# Mutating a nanobody against a winged helix-turn-helix regulator

The target was a winged helix-turn-helix transcriptional regulator from a Phycisphaerales bacterium.

Target sequence: MALDEVVALAKALSDENRIRILASLRNGERCVCQVIELLALAPSTTSKHLAILKQAGLVQSRKEGRWMHYRLTTSSGTSPAEEAIRWVIANLENDPRIVADDRQLDSILSVERAELCCRQREGRRCC

Starting nanobody, numbered sequentially rather than by an antibody scheme: QVQLVESGGGSVQAGGSLRLSCAASGYTFSRATLAWFRQAPGKGDERVAVIYKSLRLTNYADSVKGRFTISQDNAKNTVYLQMNSLKPEDTALYYCASPDLSDGRTSWTNWGQGTQVTVSS

This is the structural model for those sequences.
Amino acid sequence: MALDEVVALAKALSDENRIRILASLRNGERCVCQVIELLALAPSTTSKHLAILKQAGLVQSRKEGRWMHYRLTTSSGTSPAEEAIRWVIANLENDPRIVADDRQLDSILSVERAELCCRQREGRRCC
Amino acid sequence: QVQLVESGGGSVQAGGSLRLSCAASGYTFSRATLAWFRQAPGKGDERVAVIYKSLRLTNYADSVKGRFTISQDNAKNTVYLQMNSLKPEDTALYYCASPDLSDGRTSWTNWGQGTQVTVSS
Repeated sequence: MALDEVVALAKALSDENRIRILASLRNGERCVCQVIELLALAPSTTSKHLAILKQAGLVQSRKEGRWMHYRLTTSSGTSPAEEAIRWVIANLENDPRIVADDRQLDSILSVERAELCCRQREGRRCC
Repeated sequence: QVQLVESGGGSVQAGGSLRLSCAASGYTFSRATLAWFRQAPGKGDERVAVIYKSLRLTNYADSVKGRFTISQDNAKNTVYLQMNSLKPEDTALYYCASPDLSDGRTSWTNWGQGTQVTVSS
């Protein structure tokens, strides 16, 4: 693994909201709207966080029709990015913020994703 | 639909060992998240171990770390909980659970019926 890849991983992990995104994906993929709702940040700010994580190899994206989904990187199981993901999750499962995020995520998932996306786009339907 | 069936509970003296099994059925089993929970008399539920199969990650409650080991056998669609150095405080109904993978919830929506573990001093 090259030095620049290690530095990119470290930089990507050096943000509370990006760590919250990683933890929120441990049980499955999320659409961008679900991540936006969880973080309660501007959509553009959330998209920037996701792009940083993707560039660092920590998340992968998947398009399903008009939906963009993100998931934790899974490949060989032994890549530095996968090891970093495991380290983050293993050390944070009992953290009060992550526990609160888990509860909020269950509420977010009870809303149909089309409805959620439309609310975030101020009435514009996204499905 | 995920179905979970526990086995391997019983009575053992303190310091002993037991191995619990959770047989799971359902699609995408190799990527399923499963956890072991326990409920002791007069106490709330405690998640003692979790395996995130897709991440190749296991994690443990502090109360059991170093003594319990969660593992999997994908050929048998089974998750195990090896419990060593058992203490009377480990006496509980042990049950496995998984989230509903179709919607990616963190809530534990699929539960087994449980298997009793009793540790006598």

All structures and mutation effects below came from computational predictions, not measurements.

## R31 to T and L55 to W

The first design changed the binder's R to T at position 31 (CDR1) and L to W at position 55 (CDR2), and was expected to hurt badly. L55 had rested against target R26 and L72, with a backbone hydrogen bond to target R86. The mutant could not be placed reliably. Removing R31's charge from beside target R71 seemed harmless, so tryptophan's bulk was the likelier problem. The starting sequence remained the template.

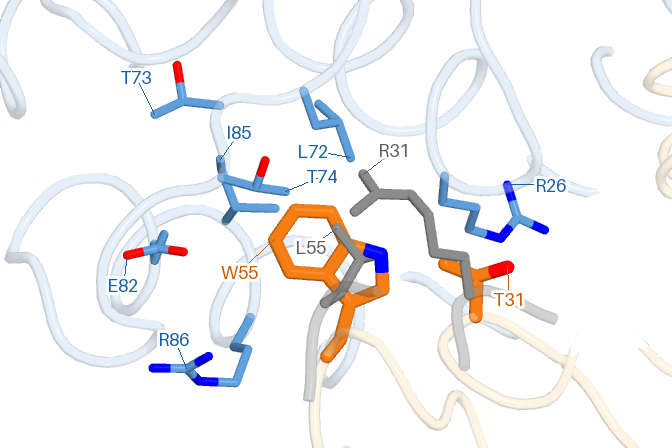
L to W at 55 and R to T at 31, with old side chains gray, new ones orange, and target residues including R26, L72 and R86 blue. These views use one predicted model apiece and draw its polar contacts as dashes; the description keeps to bonds found in a majority of the models.

## S102 to R and T106 to N

Two CDR3 mutations, S to R at position 102 and T to N at position 106, were expected to help greatly. Binder T106 had hydrogen-bonded to target D106 and the backbone of target D102. Asparagine, whose amide both donates and accepts hydrogen bonds, bonded to the target's N27, D102 and S24 backbone while lying against its R26.

Binder R105 also gained a salt bridge to target D106, and binder Y52 reached target I89. Binder position 102 made no lasting contact either way, so N106 probably mattered more, though it was not tested alone. This design became the template.

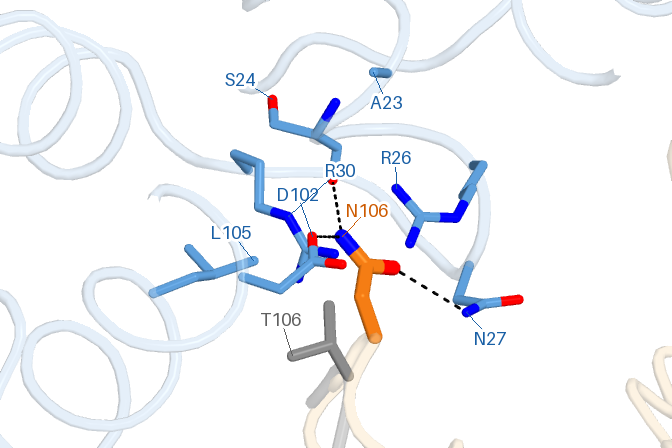
T to N at 106, among target S24, R26, N27 and D102.

## L101 to H and N106 to Y

Changing L to H at position 101 and N to Y at position 106, both in CDR3, was expected to hurt severely. Histidine only grazed target N27, where leucine had sat snugly. Tyrosine reached target L105 and hydrogen-bonded to target R26 and D106, but asparagine's bonds disappeared, as did binder R105's salt bridge. The ring apparently could not replace that polar network, and the template stayed.

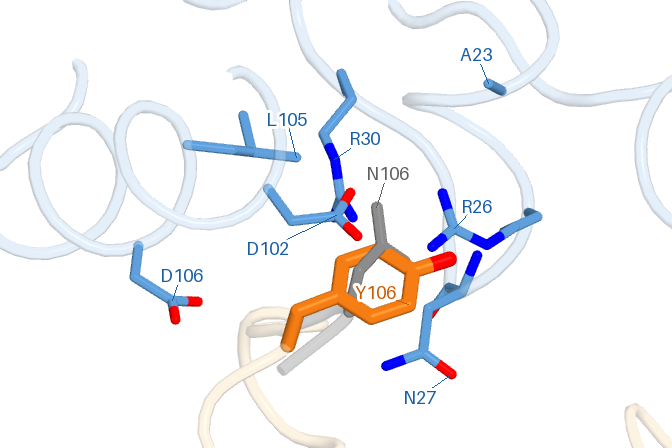
N to Y at 106, near target R26, N27, D102 and L105.

## L57 to F and N106 to I

A large penalty was also predicted for L to F at position 57 (CDR2) with N to I at position 106. Phenylalanine covered the same target residues as leucine: R86, I89 and A90. Nearby, however, binder N59 lost its hold on target A90. Isoleucine lay against target R26, N27, D102 and L105, but its side chain could not hydrogen-bond. Either mutation could have been responsible, and neither was kept.

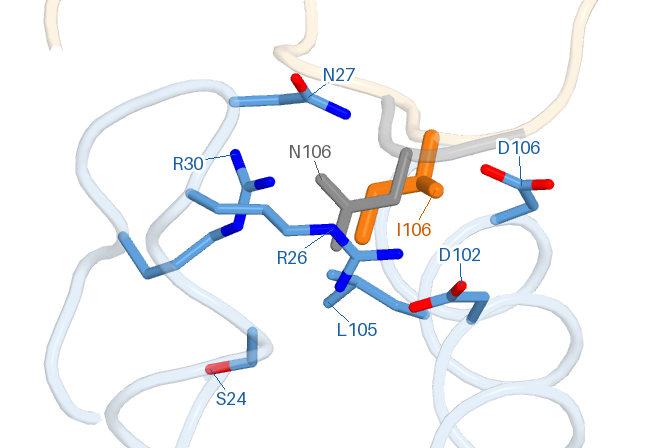
N to I at 106, with target R26, N27, D102 and L105.

## K53 to M and D103 to Y

This design paired K to M at position 53 (CDR2) with D to Y at position 103 (CDR3), and was expected to hurt substantially. Position 53 had no consistent target partner before or after. Binder D103 had brushed target R30 and L109, whereas tyrosine brushed only the latter, and binder R105's salt bridge vanished. Losing a negative charge near target R30 may have shifted the loop. The template was unchanged.

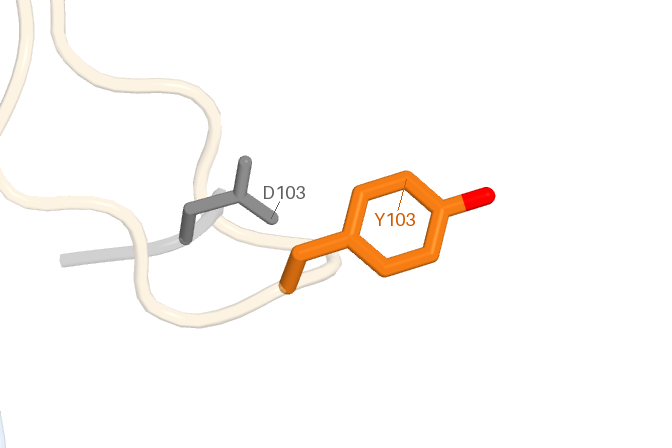
D to Y at 103, with no target residue close enough to draw.

## R105 to H and N106 to L

R to H at position 105, together with N to L at position 106, was expected to do considerable harm. Binder R105 had formed a salt bridge with target D106 and a backbone hydrogen bond with target N27. Histidine, shorter and mostly neutral, leaned on target L109 instead. Leucine, roughly asparagine's size, still met target N27 and D102 but lacked the amide's bonds, suggesting that filling the space was insufficient. Both were dropped.

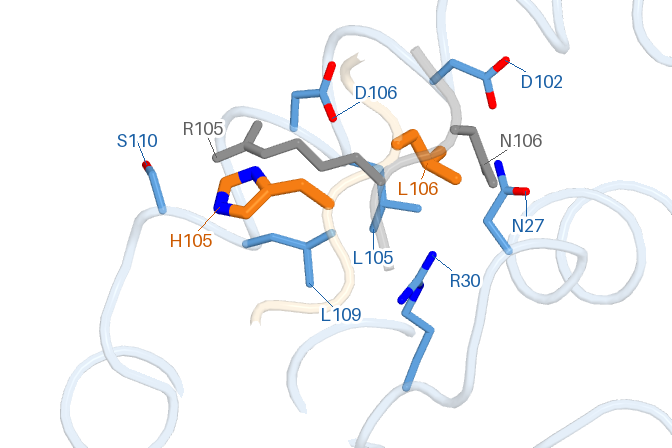
R to H at 105 and N to L at 106, beside target N27, D102, D106 and L109.

## N106 to T and W108 to Y

Reverting N to T at position 106 while changing W to Y at position 108 (CDR3) was expected to hurt. Threonine resumed its bonds to target D106 and the target D102 backbone, giving up target S24 and N27, and binder R105's salt bridge was lost. Neither aromatic at 108 engaged the target steadily, which pointed toward the reversion as the cause. The template stood.

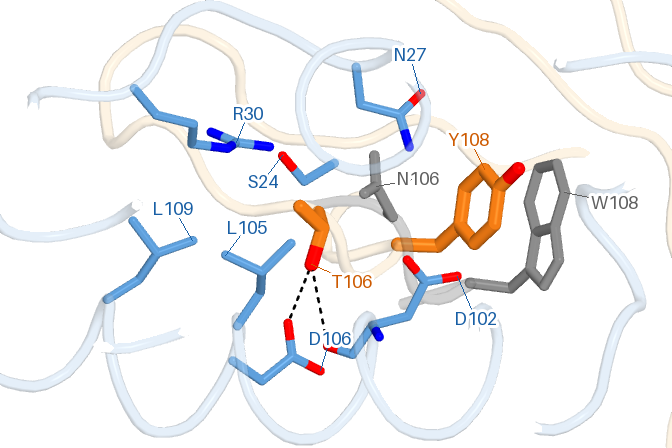
N to T at 106 and W to Y at 108, with target S24, N27, D102 and D106.

## L57 to A and P99 to S

The combination of L to A at position 57 and P to S at position 99 (CDR3) was expected to hurt sharply, and was discarded. No dependable binding geometry emerged. Alanine was probably too short to cover target R86, I89 and A90 as leucine had. Binder P99 had only skimmed target N27, but its rigid ring may have helped shape the loop.

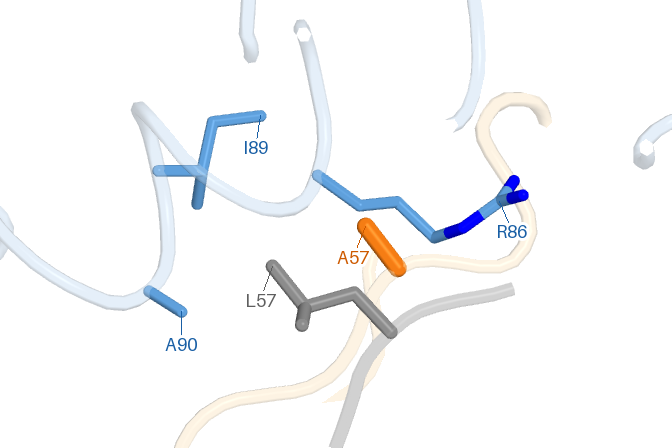
L to A at 57, facing target R86, I89 and A90.

## L55 to F and L101 to P

With L to F at position 55 and L to P at position 101, the prediction was a major setback. Phenylalanine touched more of the target, adding L72, T74 and I89 to R26. Proline, however, lost leucine's contact with target N27, and binder T33 lost its hydrogen bond to that same residue. Proline may have distorted CDR3, or the larger ring may have displaced CDR2. Neither was carried forward.

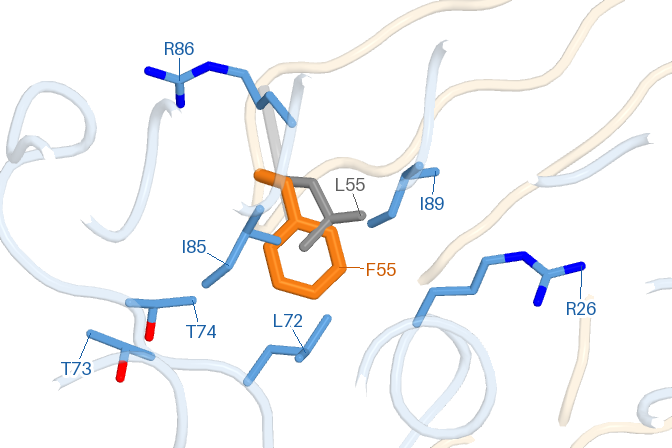
L to F at 55, among target R26, L72, T74 and I89.

## K53 to M and W108 to Y

Combining K to M at position 53 with W to Y at position 108 was expected to help. Neither position held a stable target contact before or after, so the contacts did not explain the gain. Both mutations had appeared in unfavorable designs, which suggested that their earlier partners, Y103 and T106, had caused those losses. This design became the new template.

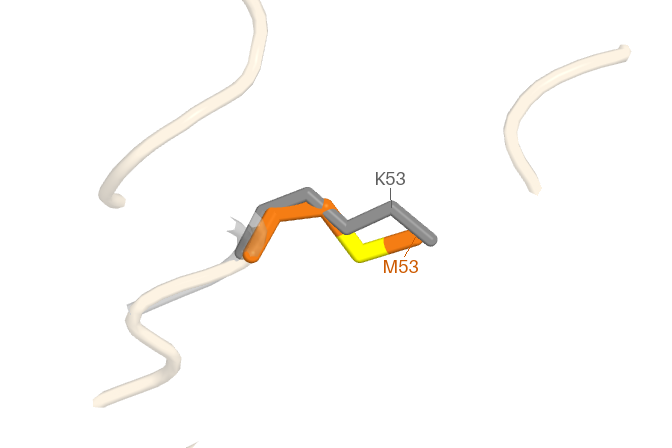
K to M at 53, with no target residue near enough to show.

## L101 to M and N106 to S

L to M at position 101 plus N to S at position 106 was expected to hurt. Methionine, like leucine in this template, made only glancing contact with target N27. Serine touched target D102 and bonded through its backbone to target D106, but seemed too short to reproduce asparagine's network. Binder R105's salt bridge went too. The template was retained.

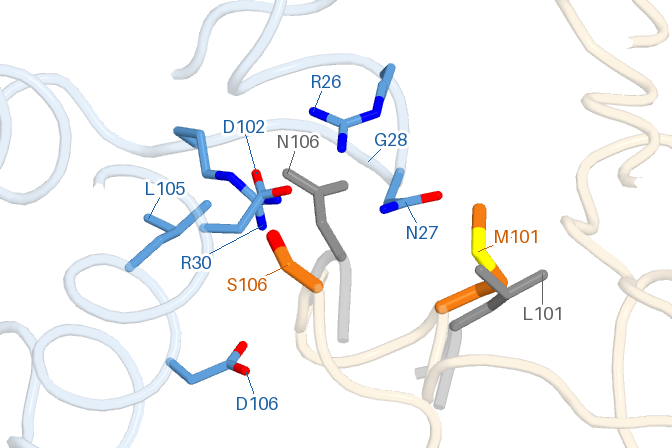
L to M at 101 and N to S at 106, near target N27, D102 and D106.

## Y52 to V and G104 to H

Heavy damage was expected from Y to V at position 52 (CDR2) and G to H at position 104 (CDR3). Binder Y52 had hydrogen-bonded to target R26 and E93 and pressed against target I89, while binder G104's backbone had bonded to target R30. The mutant's placement was too uncertain to interpret. Valine lacked tyrosine's reach and hydroxyl, and histidine may have strained a turn suited to glycine. Both were set aside.

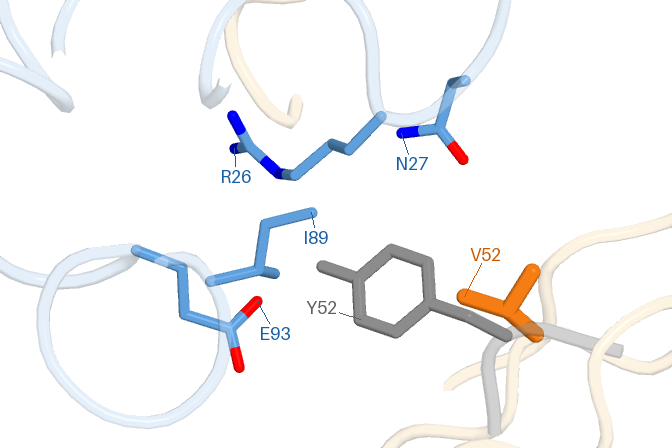
Y to V at 52, laid onto the earlier design's pose, with target R26, N27, I89 and E93.

## P99 to S and R105 to S

Introducing P to S at position 99 and R to S at position 105 was expected to hurt a great deal. Binder S105 merely grazed target N27, R30 and L109 and had no charge to pair with target D106. Position 99 lost its faint contact with target N27, and binder N106 rearranged, releasing the target S24 backbone. The missing salt bridge and a looser loop were both plausible causes. The template stayed.

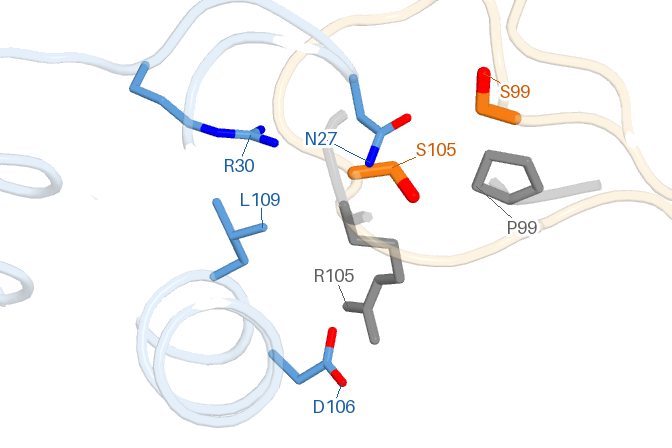
P to S at 99 and R to S at 105, with target N27, R30, D106 and L109.

## R56 to G and N106 to I

The design carrying R to G at position 56 (CDR2) and N to I at position 106 was expected to hurt markedly, and was not kept. Glycine gave up arginine's contact with target G77 and scarcely reached target R86. Isoleucine again sat against target N27, D102 and L105 without side-chain hydrogen bonds, and binder R105's salt bridge broke. This fitted a preference for asparagine, although glycine's flexibility could have contributed.

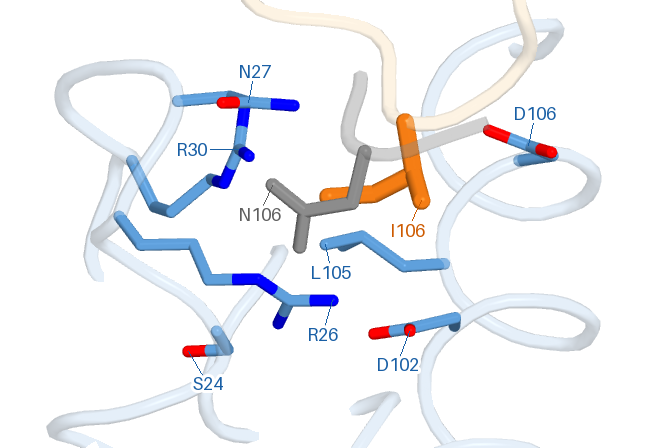
N to I at 106, beside target N27, D102, L105 and D106.

## T33 to F and S54 to N

T to F at position 33 (CDR1) and S to N at position 54 (CDR2) brought a steep predicted decline. Phenylalanine replaced threonine's hydrogen bond to target N27 with simple packing. Position 54 traded a light touch on target T74 for a bond to the target R26 backbone. That gain apparently could not offset the losses, which included binder R105's salt bridge. The template was unchanged.

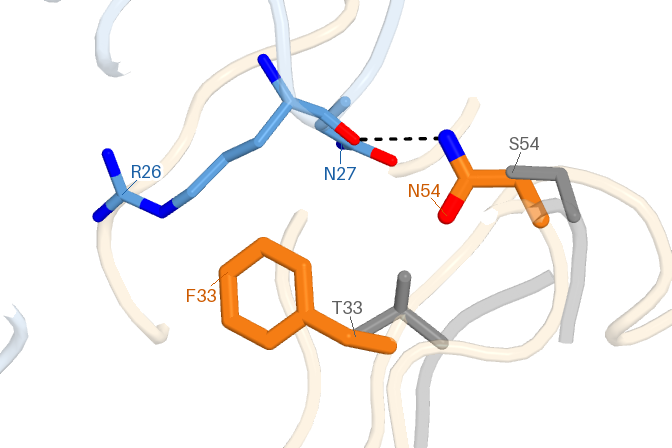
T to F at 33 and S to N at 54, next to target R26 and N27.

## Y52 to W and N106 to W

Two tryptophans, from Y to W at position 52 and N to W at position 106, were expected to hurt severely. Binder W52 bonded to target N27 instead of target R26 and E93. Binder W106 lay against target N27 and L109, away from target D102. Binder T33, L57 and N59 also lost contacts, suggesting that the bulky rings disturbed the wider fit. Neither was adopted.

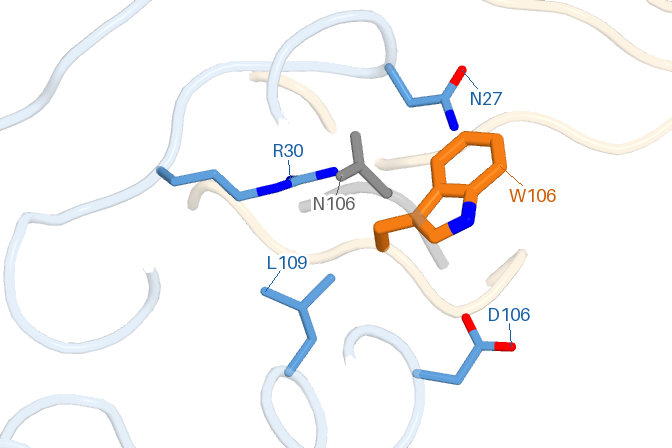
N to W at 106, with the old binder laid onto the new pose, near target N27, R30, D106 and L109.

## L55 to E and P99 to T

Mutating L to E at position 55 and P to T at position 99 was expected to hurt badly, and no trustworthy complex emerged. Glutamate might have seemed suited to target R26 and R86, but leucine had supplied nonpolar contact with target R26 and L72, and burying a charge is costly. Losing proline, despite its marginal contact with target N27, could also have explained the result. The template stood.

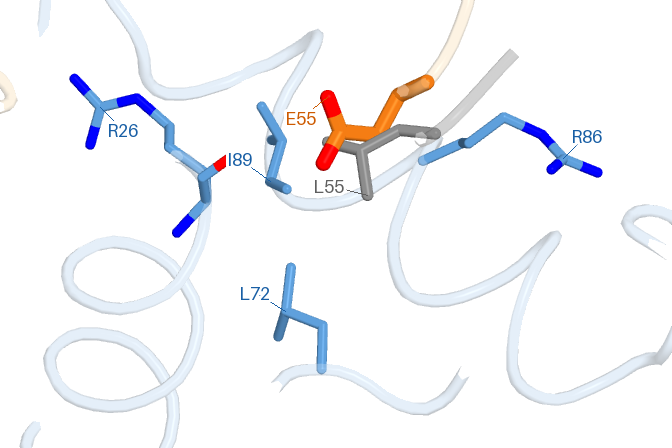
L to E at 55, among target R26, L72, R86 and I89.

## The best design and what the target wanted

The best design carried K to M at position 53, S to R at position 102, T to N at position 106 and W to Y at position 108. Together they were expected to help greatly over the start, and the interface was predicted with confidence.

Final sequence: QVQLVESGGGSVQAGGSLRLSCAASGYTFSRATLAWFRQAPGKGDERVAVIYMSLRLTNYADSVKGRFTISQDNAKNTVYLQMNSLKPEDTALYYCASPDLRDGRNSYTNWGQGTQVTVSS

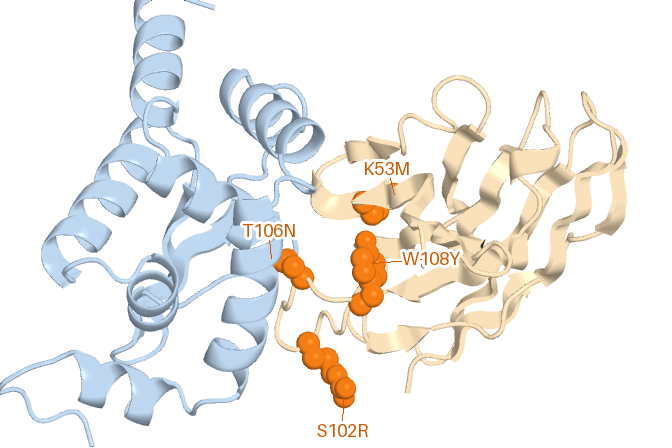
The whole final complex, with the target pale blue, the binder pale orange, and side chains that differ from the start as orange spheres.

In CDR3, the predictions favored polar chemistry: asparagine at 106 to link target S24, N27 and D102, arginine at 105 to pair with target D106, and glycine at 104, whose backbone met target R30. Every design replacing N106 fared worse, those with small polar residues less so than those with aliphatic or aromatic ones.

In CDR2, they favored tyrosine at 52 between target R26 and E93, and medium-sized hydrophobic leucines at 55 and 57 against target R26, L72, R86 and I89. Polar support came from binder T33 at target N27, and from binder N59 and framework R47 at target E93.

Because mutations came in pairs, these preferences remained inferences. Overall, the predictions argued against adding bulky rings at the interface, shortening or charging the leucines, replacing binder P99 or D103, and trading hydrogen bonds or the salt bridge for extra nonpolar contact.